A nanobody against a DUF982 domain-containing protein

The starting design was a nanobody that sat with all three of its binding loops, the CDRs, against a helical surface of its target, while its framework lay along a loop near the target's N-terminus. That target was a DUF982 domain-containing protein from the Rhizobium/Agrobacterium group. All the structures and binding outcomes here were computed, and none was measured.

The target sequence: MESGTNGSNFNLIGWRSSNVTSSIKRVFRPLRFDREGNGCIFIGSVEDAIEFVADSWPVRAGEAYENALQACIDGINDRISPNAVRQILYSSATAAGLHVSE

The starting nanobody: QVQLQESGGGLVQTGGSLRLSCKASGRTSDLDLRAWSRQAPGKQREFVASIVTGIGSTYYSGSVKGRFTVSRDNAKETVYLQMNDLKPEDSAVYYCAAFNVLVLVRGDESDIYWGRGTQVTVSS

Computed backbone of the complex, before any changes:
Amino acid sequence: MESGTNGSNFNLIGWRSSNVTSSIKRVFRPLRFDREGNGCIFIGSVEDAIEFVADSWPVRAGEAYENALQACIDGINDRISPNAVRQILYSSATAAGLHVSE
Amino acid sequence: QVQLQESGGGLVQTGGSLRLSCKASGRTSDLDLRAWSRQAPGKQREFVASIVTGIGSTYYSGSVKGRFTVSRDNAKETVYLQMNDLKPEDSAVYYCAAFNVLVLVRGDESDIYWGRGTQVTVSS
């Protein structure tokens, strides 16, 4: 299960995302995040969750952020299931004051 | 705008230990990850170990697991690689890398900051 270009870069740094070289994402039942003035967005994969935590988390510090980030990294490294990522993301986002629903 | 400086390399006997350091400077607030890679002459650069700086989670290649330990000191913006039970095949230039978690999903190599490397030589 190997793409030629992405594997060498991630092998060099120890983090691997098969989704960068593959069309298959680590999907889970989407979470809905409501944004002030911007409607809502849906996060339905570990890959999308990483982008959300990196770009949209209110404060990149504290227990909620750290738990969300850890879950995403564990999920992308296949240490925990996509559904486990979803559950931790939901609870961490709620703790951080984000408007998240199932 | 980010600079990484490795130090601590040198010559050591088989079975010995070394501790490498990598100090980050510049705009590092969004660089969640640090990694160690190494390159021996005539070989491709290979992954050694990595750490998530905020939470301290670590990952190791199979060839070093159990012998090497990566750690960090966030106050000093420094990560360490403790290398124990060194073997001649561990001889290489060791490079430090720093990057944002987005590299894991976007795969853009231009977003990885690399140090200049430090030589480790393990004599038999």

Residues are numbered sequentially along each chain, with no antibody scheme. In CDR3, Val101, Leu102 and Val105 covered the target surface around Ile50 and Ala54, and the binder's Arg106 formed salt bridges with target Glu51 and Asp55. CDR1 reached target Tyr65 and Leu69, while CDR2 ran past target Gln70 and Ile73. Framework Phe47 rested on target Leu12, Ile13 and Gly14. Each new design was made from, and compared with, the best so far, which we will call the working design.

1. L33F+G54A rendered the binder more potent in predicted binding. In CDR1, Leu33 had only grazed target Ile73, whereas Phe33 packed against both Ile73 and Ile13. In CDR2, Ala54 stayed as marginal to target Glu66 as glycine had been. The larger ring may have helped by bridging the target's helix and loop, although binder Tyr59 lost its hydrogen bond to target Asp74. Both mutations entered the working design.

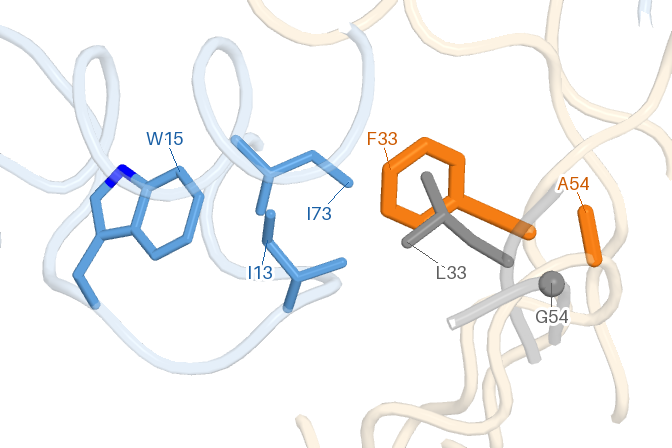
L33F+G54A, with old side chains in gray, new ones in orange, and target Ile13, Trp15 and Ile73 in blue. These views use one predicted model apiece and draw its polar contacts as dashes; the text counts only contacts that most of the models share.

2. D32F+S57I+V101L+G107R: a worse predicted binder. In the working design, Asp32 formed a salt bridge with target Arg60 and a hydrogen bond with Tyr65, but phenylalanine merely leaned on that tyrosine. Binder Ile57 lacked the hydroxyl that had bonded to target Gln70. Leu101 and Arg107 in CDR3 added packing, apparently too little to repay those polar losses.

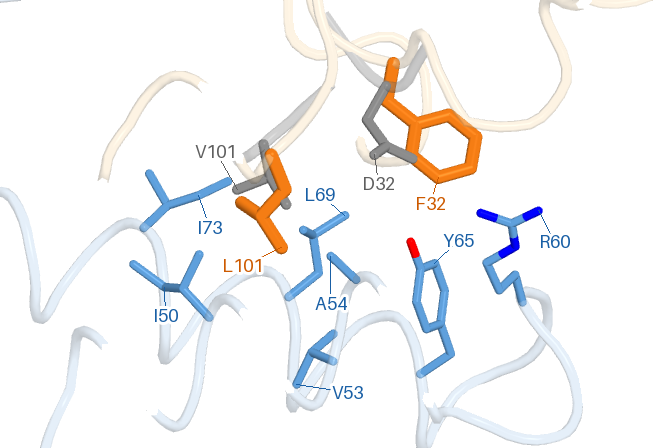
V101L+D32F among target Ile50, Val53, Ala54, Arg60 and Tyr65.

3. The model said D32K+I55S+L102S+I112V greatly weakened the interface. Binder Lys32 brought a positive charge toward target Arg60, ending the salt bridge. The other mutations shortened hydrophobic side chains: Ser55 held only target Gln70, Ser102 left the target patch around Ala54, and Val112 fell short of target Leu12. Reversed charge and lost packing probably both contributed.

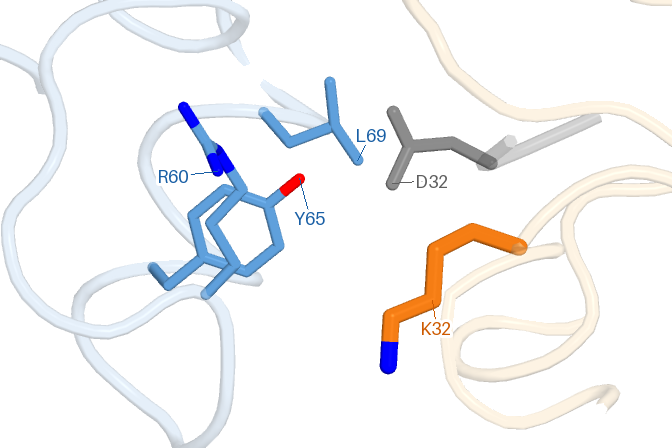
D32K beside target Arg60, Tyr65 and Leu69.

4. D32H+S57T+V101I+R106Y made the binder more potent in the prediction. The pose shifted, His32 of the binder settled against target Leu69, and its neighbor Asp30 took over the salt bridge to target Arg60. Binder Thr57 kept the hydrogen bond to target Gln70 and added packing, while Ile101 in CDR3 met target Ile50 and Ile73. Binder Tyr106 replaced arginine's salt bridges with a hydrogen bond and packing at target Glu51. No mutation could be credited alone, and all four were carried forward.

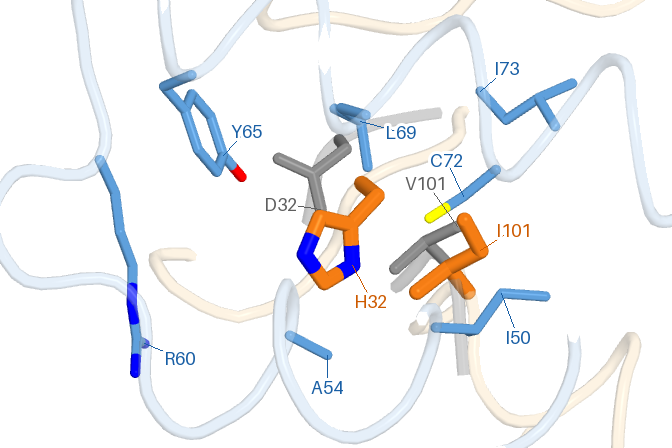
V101I+D32H with target Ile50, Arg60, Leu69 and Ile73.

5. A35D+I101Y+L102S+I112K: a far worse binder, by the model's estimate. The nanobody could not be placed reliably, so there were no new contacts to read. Its Ile101 and Leu102 had both covered target Ile50, and its Ala35 and Ile112 had bordered target Leu12. Polar and charged replacements plausibly suited those hydrophobic surroundings poorly.

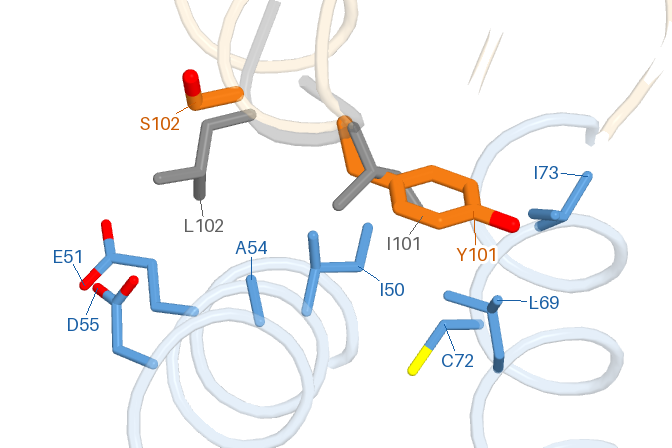
I101Y+L102S laid onto the earlier pose, near target Ile50, Glu51 and Ile73.

6. According to the model, T57D+Y59H weakened the interface. Both of these CDR2 positions had hydrogen-bonded to target Gln70. Asp57 retained its bond without threonine's packing, and His59 gave up its bond and met target Phe10 instead. A looser hold on the glutamine was a likely cost.

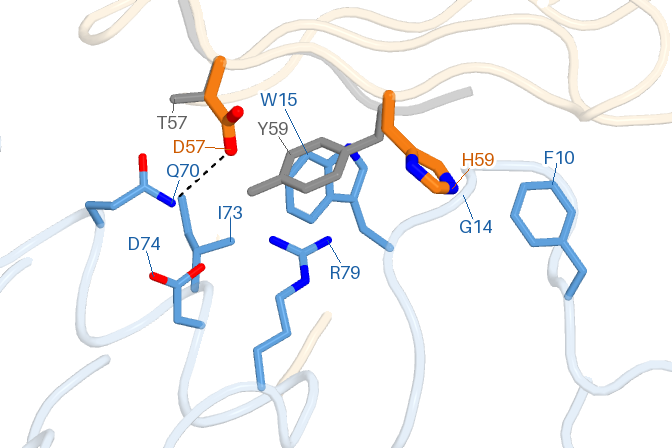
Y59H+T57D with target Phe10, Gln70 and Ile73.

7. F33L+I101V left the binder less potent in predicted binding. Both mutations restored starting residues. Binder Leu33 again only brushed target Ile73, although Val101 in CDR3 still packed against target Ile50, Leu69 and Ile73. Elsewhere, CDR1 lost its salt bridge to target Arg60 and its contact with Leu69, suggesting that the larger pair had helped seat that loop.

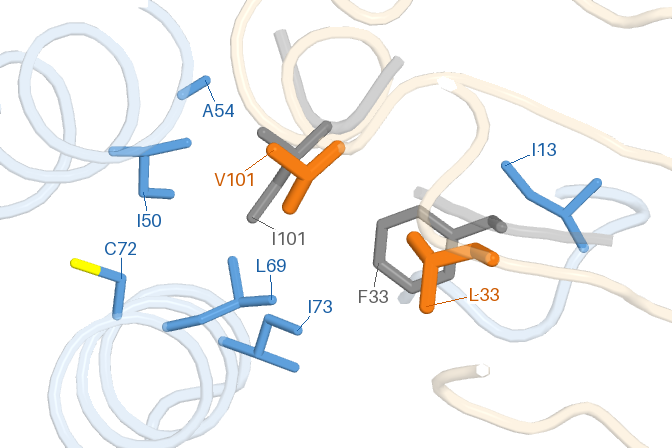
I101V+F33L near target Ile13, Ile50, Leu69 and Ile73.

8. S50G+I101L+V103N+G107R: a much worse predicted binder. In a shifted pose, binder Leu101 left target Ile73 for Val53, Ala54 and Leu69, and binder Arg107 came close to target Arg16. Repulsion between the arginines may have hurt. The binder also lost packing against target Gly14 and Trp15, while its Gly50 and Asn103 offered almost no contact.

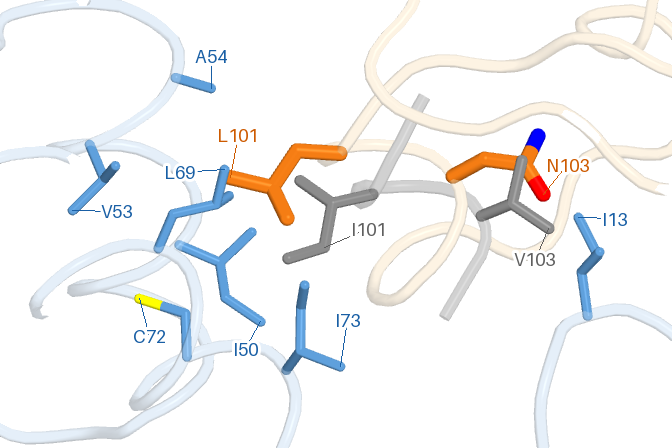
I101L+V103N with target Ile13, Ile50, Val53 and Ala54.

9. The model said I55H+L104F sharply weakened the interface. Binder Ile55 had lain along target Glu66, Leu69 and Gln70, and binder Leu104 had nestled among target Ile13, Trp15 and Ile76. Either new ring might have fitted badly, but no trustworthy structure emerged to tell their effects apart.

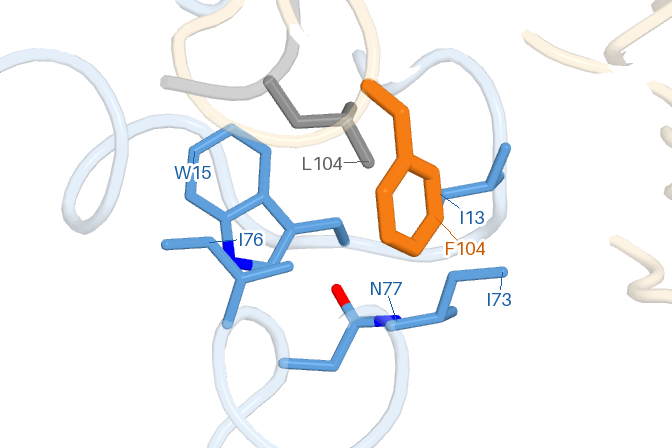
L104F laid onto the earlier pose, among target Ile13, Trp15 and Ile76.

10. T57I+L102Y rendered the binder far less potent in the prediction. Its placement was uncertain, leaving only the old contacts to go on. An isoleucine side chain could not reproduce binder Thr57's hydrogen bond to target Gln70, and tyrosine may have been too bulky where binder Leu102 had met target Ile50 and Glu51.

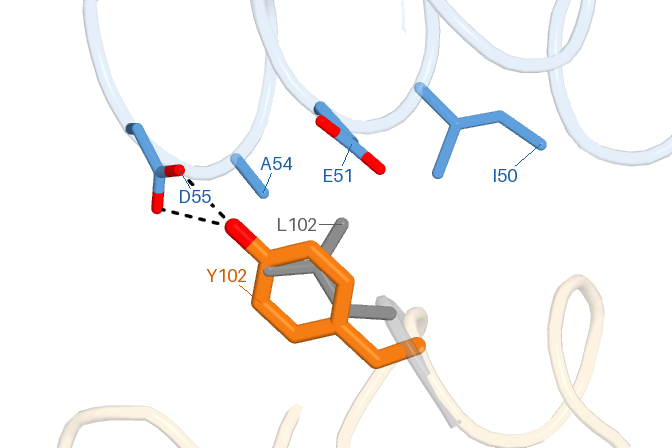
L102Y beside target Ile50, Glu51, Ala54 and Asp55.

11. I55S+Y59Q+N100L+G107F: a far worse binder, as computed. The model found no convincing arrangement for the complex. Binder Asn100 and Gly107 had been peripheral, whereas Ile55 and Tyr59 in CDR2 had held the target helix around Gln70. Disturbing that hold was one plausible cause, and crowding CDR3 was another.

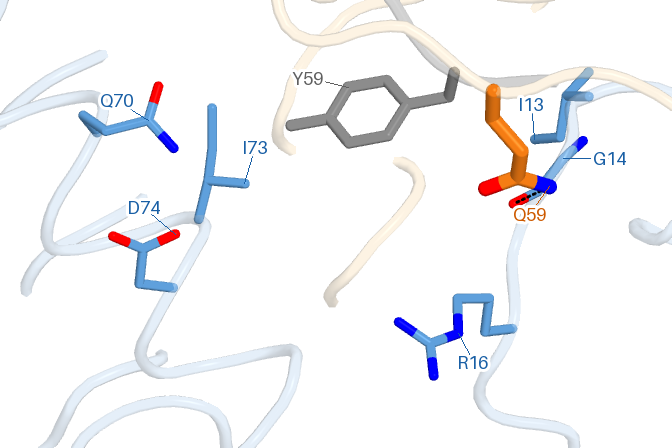
Y59Q with target Ile13, Gln70, Ile73 and Asp74.

12. In the model, H32F+F33T+A54Y+I55L severely weakened the interface. Again, the pose was too doubtful to interpret. These binder positions had all faced the target helix running from Tyr65 to Ile73. Removing the ring at binder position 33 while adding a large one at 54 may have spoiled the match in shape.

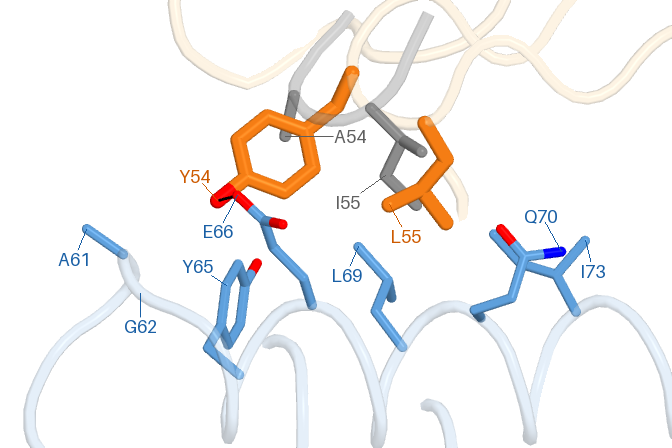
I55L+A54Y along target Tyr65, Glu66, Leu69 and Gln70.

13. Y59V+I112Y made the binder less potent in predicted binding. The pose moved, bringing binder Val59 and Val52 against target Trp15, and binder Tyr112 against target Ile13. Valine could not supply the hydrogen bond that tyrosine had made to target Gln70, and the new hydrophobic contacts apparently did not compensate.

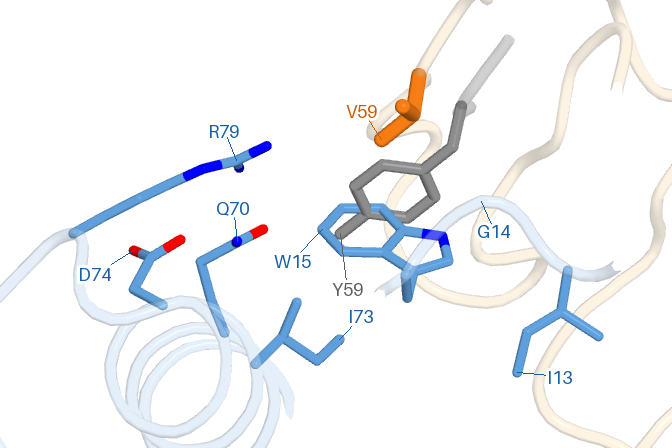
Y59V near target Trp15, Gln70 and Ile73.

14. T57L+F99Y+N100V+I101S: a much worse binder in the prediction. No dependable complex was obtained. Binder Leu57 lacked a hydroxyl for target Gln70, while Ser101 in CDR3 removed the hydrophobic bulk that had covered target Ile50 and Ile73. The chemistry seemed mismatched at both sites, though the other mutations could also have mattered.

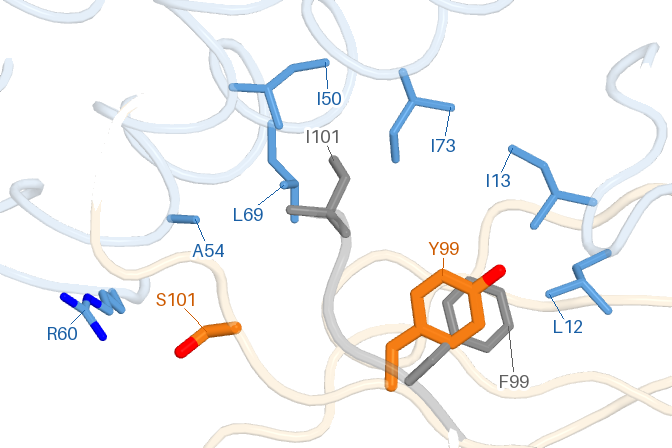
I101S+F99Y laid onto the earlier pose, with target Leu12, Ile13, Ile50 and Ile73.

15. The model said S50A+Y59S+L104A+Y106F greatly weakened the interface. Binder Ala104 no longer reached target Ile13 or Ile76. Binder Ser59 and Phe106 lost the tyrosines' hydrogen bonds to target Gln70 and Glu51, respectively. The altered pose brought new contacts, including a backbone hydrogen bond to target Arg16, but broke the salt bridge to Arg60. The combined losses probably outweighed the gains.

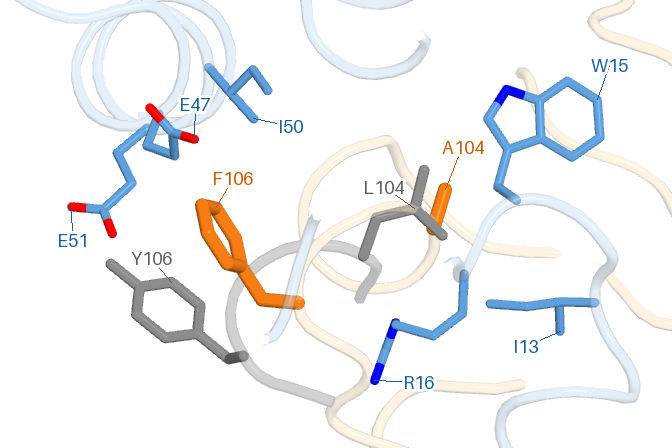
Y106F+L104A near target Trp15, Arg16 and Glu51, with the old binder laid onto the new pose.

16. Y59W+L102I+L104F+I112L rendered the binder far less potent, as modelled. The mutations were chemically mild, yet each changed its contacts. Binder Trp59 lay against target Ile73 without bonding to Gln70, binder Ile102 slipped off target Ile50, and binder Phe104 kept only target Trp15. The salt bridge to target Arg60 also disappeared, so the damage appeared to be spread across the interface.

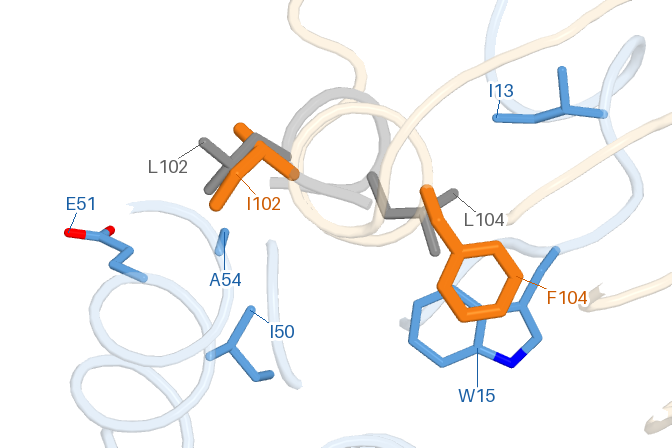
L104F+L102I near target Trp15, Ile50 and Ala54, with the old binder laid onto the new pose.

17. N100S+V103L+L104F+S110D: a better predicted binder. In CDR3, Leu103 reached target Phe10, where valine had found no lasting partner, and Phe104 packed against target Ile13 and Ile76. Binder Ser100 and Asp110 made no consistent contact, leaving their roles unexplained. Broader hydrophobic coverage may have helped, although L104F had also appeared in designs 9 and 16, so its effect could not be separated from its companions. All four mutations joined the working design.

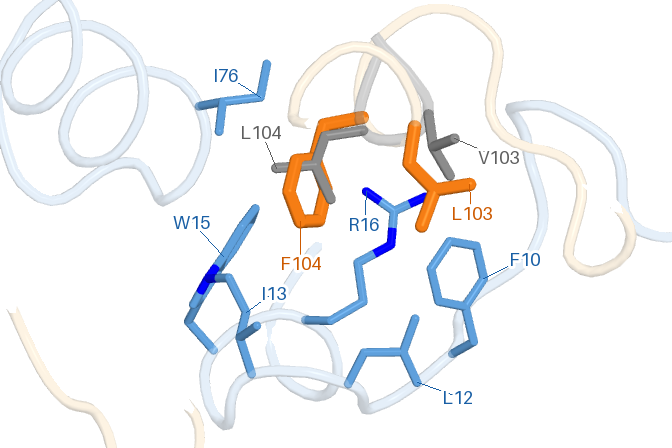
L104F+V103L among target Phe10, Ile13, Trp15 and Ile76.

18. According to the model, L103E+V105F weakened the interface by a wide margin. Binder Glu103 exchanged packing against target Phe10 for a backbone hydrogen bond to Arg16. Binder Phe105 kept target Ile50 but left Glu47 and Glu51 for Val20 and Ile76. The pose shifted, and CDR1 and CDR2 lost packing against target Leu69, Gln70 and Ile73, suggesting that the changes in CDR3 had unseated the other loops.

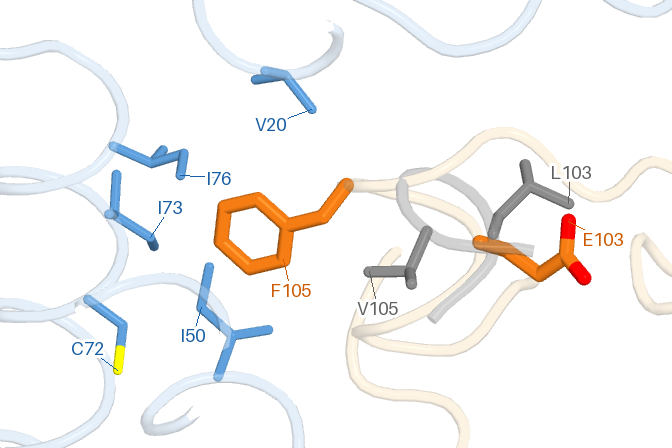
V105F+L103E near target Val20, Ile50 and Ile76, with the old binder laid onto the new pose.

Design 17 was the best overall, with a confidently modelled interface and far better predicted binding than the start. It combined the mutations of designs 1, 4 and 17: D32H+L33F+G54A+S57T+N100S+V101I+V103L+L104F+R106Y+S110D.

Its sequence: QVQLQESGGGLVQTGGSLRLSCKASGRTSDLHFRAWSRQAPGKQREFVASIVTAIGTTYYSGSVKGRFTVSRDNAKETVYLQMNDLKPEDSAVYYCAAFSILLFVYGDEDDIYWGRGTQVTVSS

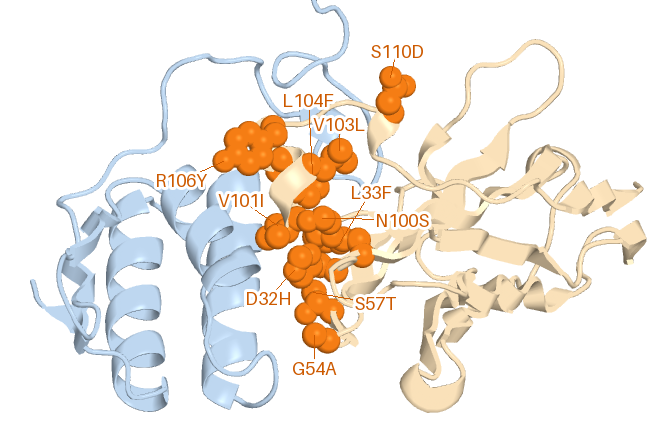
The whole final complex, with the target in pale blue, the binder in pale orange, and side chains that differ from the start as orange spheres.

So what did this target want from a binder? Because mutations always came in groups, the preferences at single positions remained inferences. The predictions favored a hydrophobic CDR3, with aliphatic Ile101, Leu102 and Val105 on the target helices around Ile50, Ala54 and Leu69. They also favored binder Leu103 on target Phe10, and binder Ile55 along target Glu66, Leu69 and Gln70. Aromatic rings at binder positions 33, 47, 99 and 104 gathered around target Ile13, with Phe33 also reaching target Ile73, while binder Ile112 covered target Leu12.

Around that core, the predictions favored specific polar partners: binder Thr57 and Tyr59 for target Gln70, binder Tyr106 for target Glu51, and an acidic CDR1 residue, finally Asp30, for target Arg60. They disfavored designs that removed those hydroxyls, put polar or charged groups into the hydrophobic core, or brought positive charge near target Arg16 or Arg60. Shape seemed to matter as well, since every design that replaced binder Ile55 or Leu102, even with an isomer, was predicted to bind far worse. New packing was often not enough when it came at the cost of the hold on the target's helices.